Biochemist: What surface does this binder cover on its target, a bacterial ArsR family transcriptional regulator?

The target sequence is: MDYENAAELLKIMGHPTRLRILMHLKNENKCVKNIWESLSLPQANVSQHLILMKNKGILNSERKGSQICYFLNNKSVMNILKYLEGGSDGLNP

The starting minibinder, 64 residues long, is: MEELLRIPGLSEEEQRKLEEFGVTKVREVAEEDGMPPTPETYRFLTKLFRAIVIEFLAEEEEEQ

The predicted pose of the binder on its target:
């Protein structure tokens, strides 16, 4: 098991703001404005986190008119978020 | 903290290595902002790391 990749993912997902963003994107795509409004956080702060997570292959983006909208494009991250939300689910399906 | 990182199916040596590495990395992440972490922060980051490791191990088994 690649502990260094696991540790990097811990650093990315363990940041409180980034985790909140990921939980908002878990079930649906959201545009940058909707994300920072929903989280009540400054746009620049939210944008920096989104760009970082896109550069790390966790999110992808697409242009919708004048806005940029993000979505989860990482199966491992989706599975990890599901585990955290479930809390009591076992590892074995 | 070590009990939160326990993963079924690992050998005792693998479990020990995971716990040593995980405790260190959880501490690094928790202290990254220069503020003392709360016990709740440690607990959450430990659970997150456990979830990451479990997912990575499951992916390795599927690809073999």
């Amino acid at each position: 098991m690649d502990y260094e990749n696991a540790a990097e993912l811990l650093k990315i997902m363990g940041h409180p703001t980034r985790l909140r963003i990921l939980m908002h994107l878990k079930n649906e795509n959201k545009c940058v404005k909707n994300i920072w409004e929903s989280l009540s956080l400054p746009q620049a702060n939210v944008s920096q986190h989104l760009i970082l997570m896109k550069n790390k292959g966790i999110l992808n983006s697409e242009r919708k008119g004048s806005q940029i909208c993000y979505f989860l494009n990482n199966k491992s991250v989706m599975n990890i978020l599901k585990y955290l939300e479930g809390g009591s689910d076992g590892l074995n399906p | 903290m070590e009990e939160l990182l326990r993963i079924p199916g690992l050998s005792e040596e693998e479990q020990r290595k995971l716990e040593e590495f995980g405790v260190t990395k959880v501490r690094e992440v928790a202290e990254e902002d220069g503020m003392p972490p709360t016990p709740e922060t440690y607990r959450f980051l430990t659970k997150l790391f456990r979830a990451i490791v479990i997912e990575f191990l499951a992916e390795e088994e599927e690809e073999q």

Structural biologist: It covers a largely hydrophobic, helical surface, formed by the target's N-terminal stretch from M1 to L19 and a later helix bearing S76, N79, I80 and Y83. Two binder helices lie against it. Every structure and binding outcome here is a computed prediction, not a measurement.

Biochemist: What happens to affinity when L18->V and D33->T are introduced into the binder?

Structural biologist: Predicted affinity holds steady. Both sit in the first helix. V18 rests against target Y3, which leucine only grazes, and T33 finds a new contact with target H15. These additions bring no clear benefit, so the start remains the best design so far.

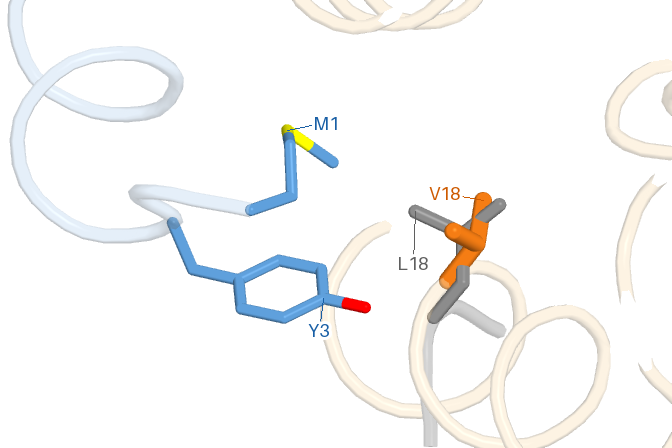
Binder mutation L18->V near target M1 and Y3, with the old side chain gray, the new one orange and target residues blue. Dashes in these pictures mark polar contacts in a single prediction; the text counts only contacts that most of the models share.

Biochemist: Suppose someone swaps in L18->R and L57->Y. Is that an upgrade?

Structural biologist: No, a large predicted downgrade. R18 leans on target Y3, and Y57, in the second helix, keeps leucine's contact with target M1. The contacts don't explain the drop, and either mutation could be responsible.

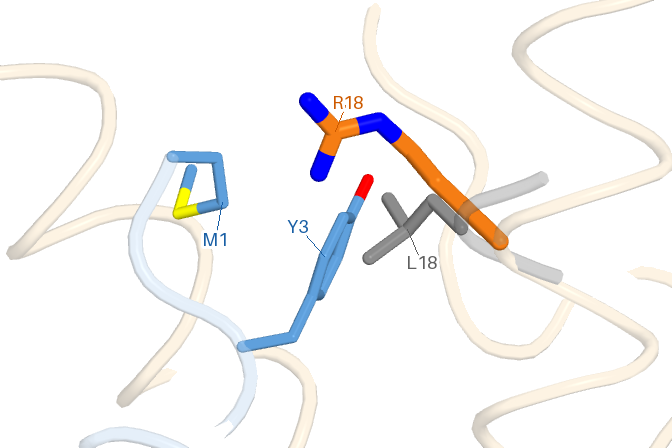
Binder mutation L18->R beside target M1 and Y3.

Biochemist: Do F21->Y and F44->L weaken or strengthen the binder's grip?

Structural biologist: Neither, the modelled grip is essentially unchanged. Y21 keeps the ring against target Y3 and A7 and adds a hydrogen bond to the Y3 backbone, while L44 still meets target L19. The hydrogen bond to target Y83 passes from binder R50 to E55.

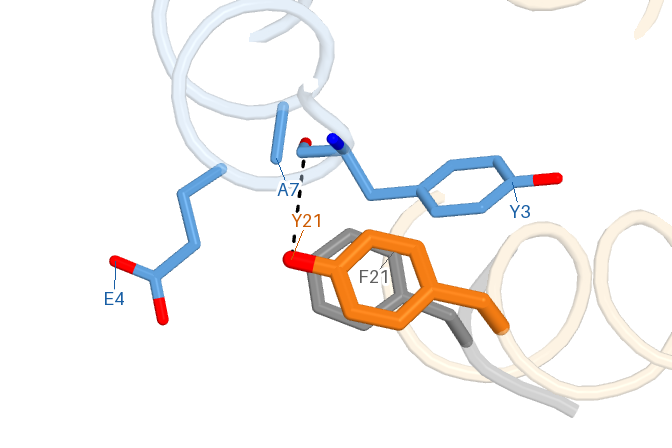
Binder mutation F21->Y with target Y3, E4 and A7.

Biochemist: What does E32->D do to affinity?

Structural biologist: It holds steady in the prediction. The shorter aspartate in the first helix gives up glutamate's salt bridge with target K11, while binder D33 gains contact with target H15. That salt bridge appears dispensable.

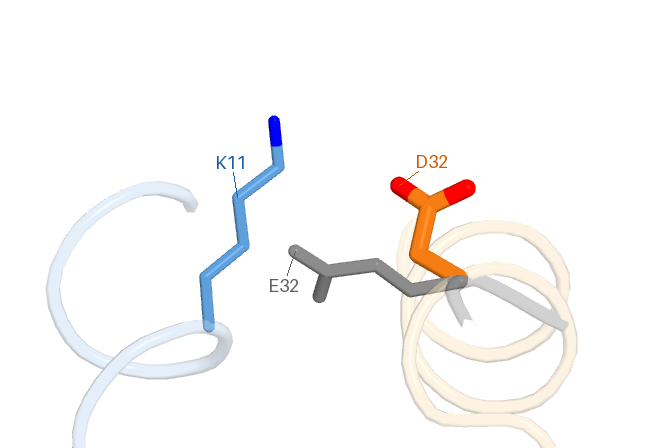
Binder mutation E32->D beside target K11.

Biochemist: Would K17->E be an upgrade for binding?

Structural biologist: No, it is predicted to be a wash. This first-helix lysine has no lasting contact with the target, and glutamate only brushes target Y3. The position is probably too peripheral for its charge to matter.

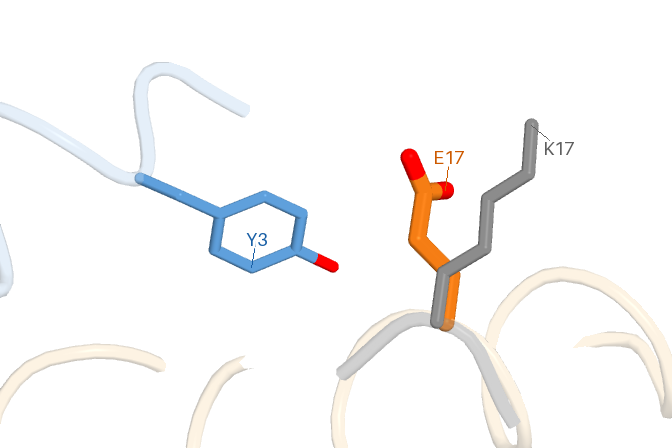
Binder mutation K17->E near target Y3.

Biochemist: Does A51->E with L57->M loosen or tighten the grip?

Structural biologist: It is predicted to loosen it greatly. Beforehand, A51 lies against target Y83 and L57 against target M1; afterwards, the candidate cannot be placed reliably on the target. Burying a charge where alanine fits could be costly, but that is an inference, and methionine may contribute.

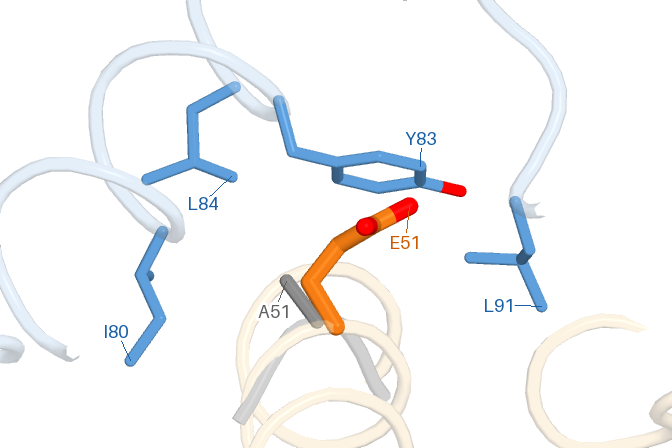
Binder mutation A51->E, laid onto the earlier design's pose, with target I80, Y83, L84 and L91.

Biochemist: How does affinity respond to I54->F and L57->F?

Structural biologist: Computed affinity falls. In the second helix, F54 settles against target Y83, which isoleucine hardly reaches, but F57 loses leucine's hold on target M1. That loss may outweigh the gain, though the two mutations aren't separated.

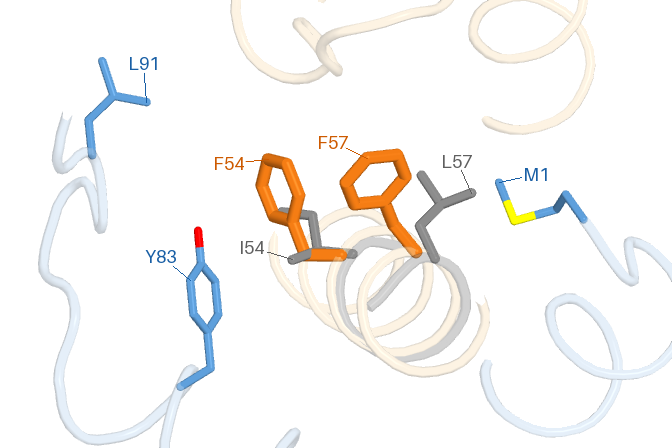
Binder mutations I54->F and L57->F with target M1, Y83 and L91.

Biochemist: Suppose F49->W and I54->V go in. Is binding better?

Structural biologist: No, the prediction is a wash. W49 retains phenylalanine's contacts with target A6 and L10 and extends to M1, while V54 gives up a faint touch on target Y83. A larger aromatic seems to fit at 49, but the start is still the best design so far.

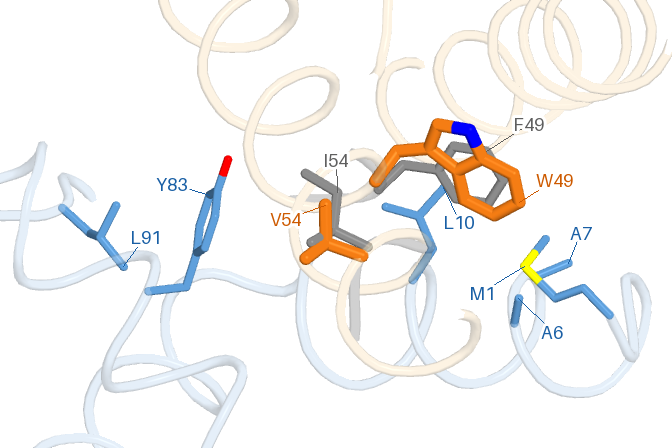
Binder mutations F49->W and I54->V with target M1, A6, L10 and Y83.

Biochemist: Do L18->V and L48->I weaken or strengthen the grip?

Structural biologist: They strengthen the predicted grip. V18 closes on target Y3, and I48, in the second helix, keeps leucine's contacts with target L10 and M13. Binder F44 gains target G14 and P16, binder M35 also reaches P16, and the salt bridge to target K11 goes.

Isoleucine branches closer to the backbone, which may subtly reseat the helix. The earlier neutral candidate containing V18 hints that I48 matters, but neither mutation appears alone. Both carry forward in the best design so far.

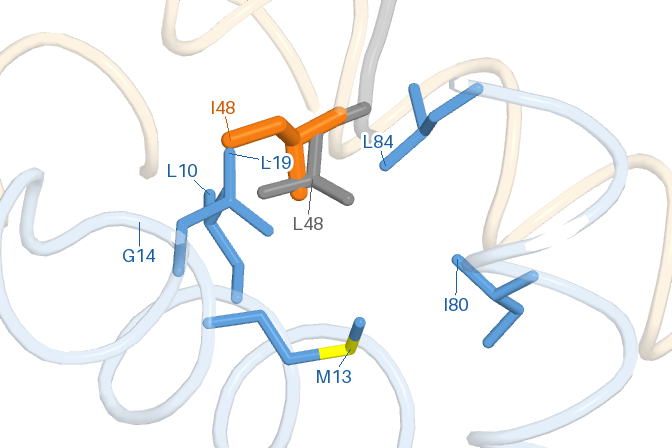
Binder mutation L48->I among target L10, M13, G14 and L19.

Biochemist: What happens to affinity when V26->I and F44->V are added to that design?

Structural biologist: Predicted affinity falls. Binder position 26 only skims target L10 either way, whereas V44 loses the ring's contacts with target G14, P16 and L19. Valine may be too short, since the longer leucine is tolerated in an earlier candidate, though I26 could share the blame.

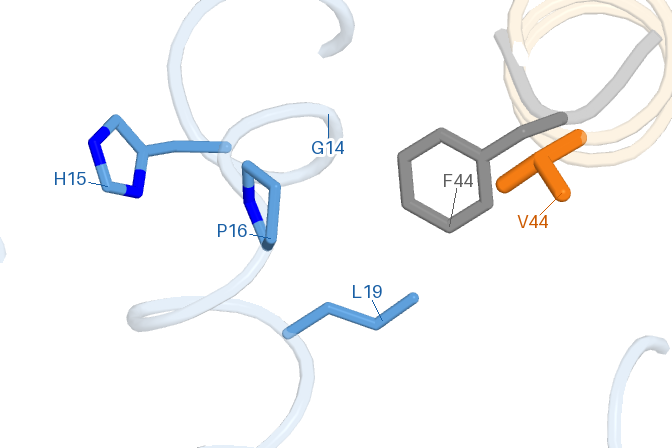
Binder mutation F44->V with target G14, H15, P16 and L19.

Biochemist: Would swapping in F56->W and L57->Q be an upgrade?

Structural biologist: No, a steep computed downgrade. Late in the second helix, F56 nestles among target M1, N5, A6 and L9. Tryptophan keeps only M1, and Q57 lets go of that same methionine. Excess bulk at 56, polarity at 57, or both may be responsible.

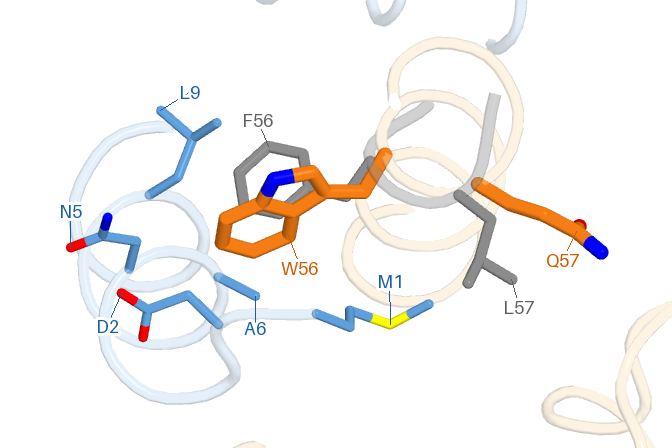
Binder mutations F56->W and L57->Q with target M1, N5, A6 and L9.

Biochemist: Does F56->H alone weaken or strengthen the grip?

Structural biologist: It weakens the modelled grip. Histidine keeps target M1 and hydrogen-bonds to N5 but loses A6 and L9, and binder L57 slips off M1. A polar bond apparently cannot replace the hydrophobic packing here.

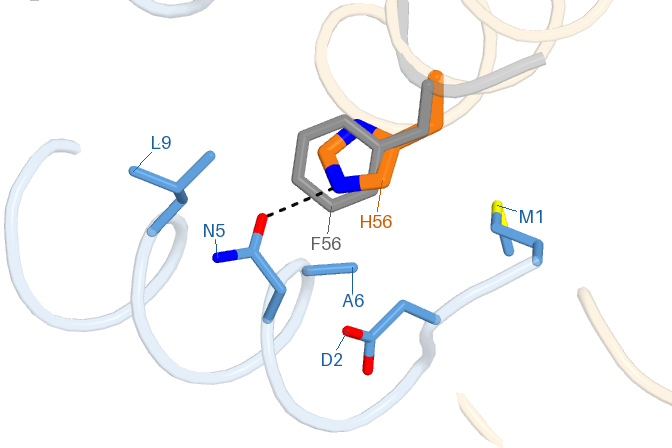
Binder mutation F56->H among target M1, N5, A6 and L9.

Biochemist: What becomes of affinity with L45->F?

Structural biologist: It is predicted to fall. Both side chains reach from the second helix to target G14, so the contacts offer no explanation. Glycine lets a partner approach closely, and perhaps a rigid ring fits that space less well.

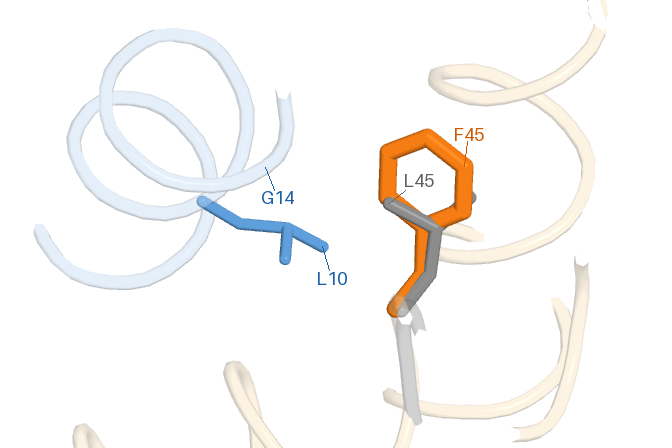
Binder mutation L45->F beside target L10 and G14.

Biochemist: Suppose someone tries V18->K and V26->T. Is that an upgrade?

Structural biologist: No, a major predicted downgrade. K18 keeps target Y3, adds a hydrogen bond to it and reaches target M1. T26, like valine, only grazes target L10, and binder F49 loses target A6. Both mutations make hydrophobic first-helix positions polar, which might disturb the binder's own packing.

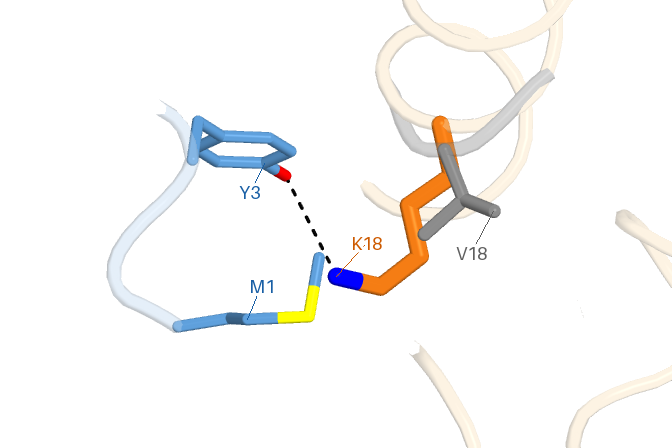
Binder mutation V18->K near target M1 and Y3.

Biochemist: Do K25->I and E32->D loosen or tighten the grip?

Structural biologist: Neither, the expected grip is much the same. In the first helix, I25 keeps lysine's contact with target A7 and adds L10, while D32 loses an already faint contact with target K11. Neither mutation carries forward.

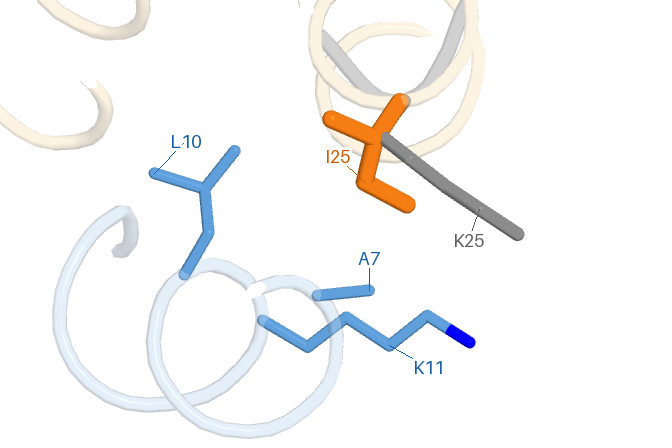
Binder mutation K25->I with target A7, L10 and K11.

Biochemist: What happens to affinity with I52->V?

Structural biologist: Computed affinity holds steady, so isoleucine stays. I52 sits centrally against target A6, L9, L10 and I80. Valine loses L10, but binder L45 picks that residue up, which may compensate.

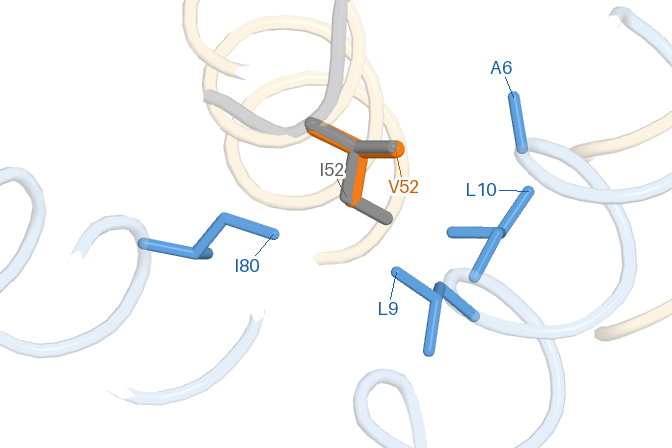
Binder mutation I52->V among target A6, L9, L10 and I80.

Biochemist: Would I52->M be an upgrade?

Structural biologist: No, a large downgrade in the prediction. Methionine trades target A6 for M13, and binder L57 loses target M1. Since valine is tolerated, this site seems to prefer a compact, beta-branched side chain to a long, flexible one.

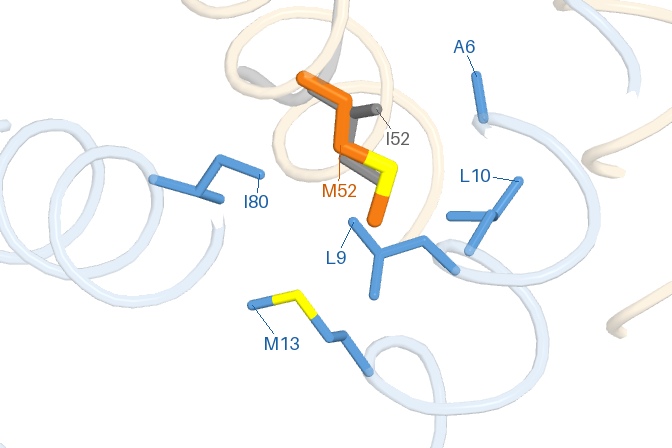
Binder mutation I52->M with target A6, L9, L10, M13 and I80.

Biochemist: Does F56->L weaken or strengthen the grip?

Structural biologist: It strengthens the predicted grip, making this the best design so far. Leucine keeps target M1 and A6 but gives up N5 and L9, so contacts alone don't explain the gain. Being smaller than phenylalanine or tryptophan and less polar than histidine, it may sit more comfortably against the target's N-terminus.

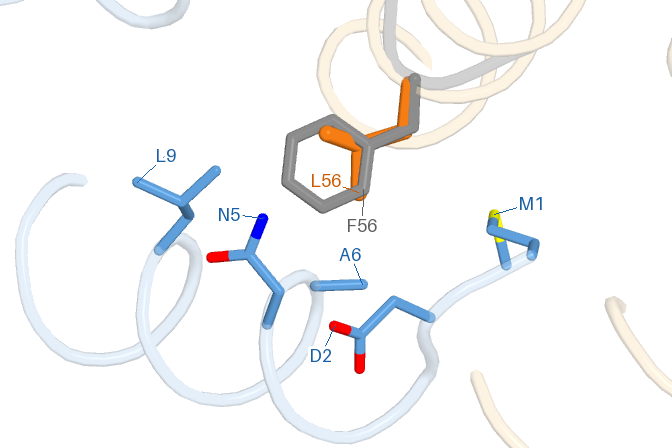
Binder mutation F56->L among target M1, N5, A6 and L9.

Biochemist: Which design is best overall?

Structural biologist: The one carrying L18->V, L48->I and F56->L. It is predicted to bind far better than the start, with a confidently modelled interface.

Its sequence is: MEELLRIPGLSEEEQRKVEEFGVTKVREVAEEDGMPPTPETYRFLTKIFRAIVIELLAEEEEEQ

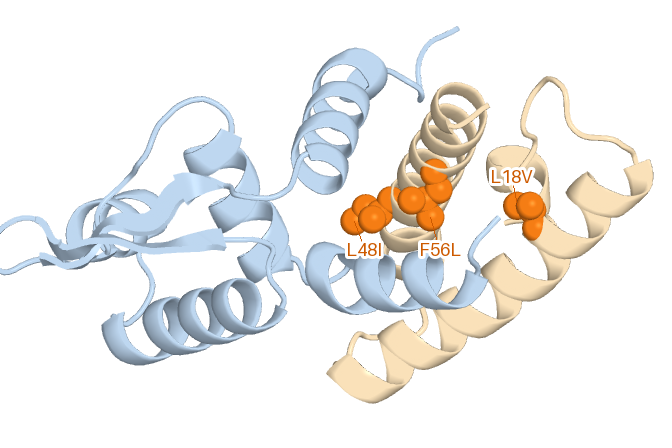
The final complex, with the target pale blue, the binder pale orange and the side chains from L18->V, L48->I and F56->L as orange spheres.

Biochemist: What does this target want from a binder?

Structural biologist: The predictions favor a closely fitted hydrophobic face on the binder's second helix: isoleucine at 48 against target L10 and M13, isoleucine or valine at 52 between target A6, L9 and I80, and leucine at 56 against target M1 and A6. Around these, they favor phenylalanine or leucine at 44, leucine at 45 and an aromatic at 49. Support for binder V18, I48, A51 and L57 comes only from paired mutations.

In the first helix, an aromatic at 21 covers target Y3 and A7. At the rim, binder R50, E55, E59 and E60 hydrogen-bond to target Y83, N79, S76 and the M1 backbone, respectively, though their importance is untested.

The predictions disfavor phenylalanine at binder position 45, methionine at 52 and histidine at 56. Less certainly, they argue against charge at 18 or 51, valine at 44, tryptophan at 56 and replacing L57. On this surface, side-chain shape appears to count for more than extra contacts or hydrogen bonds.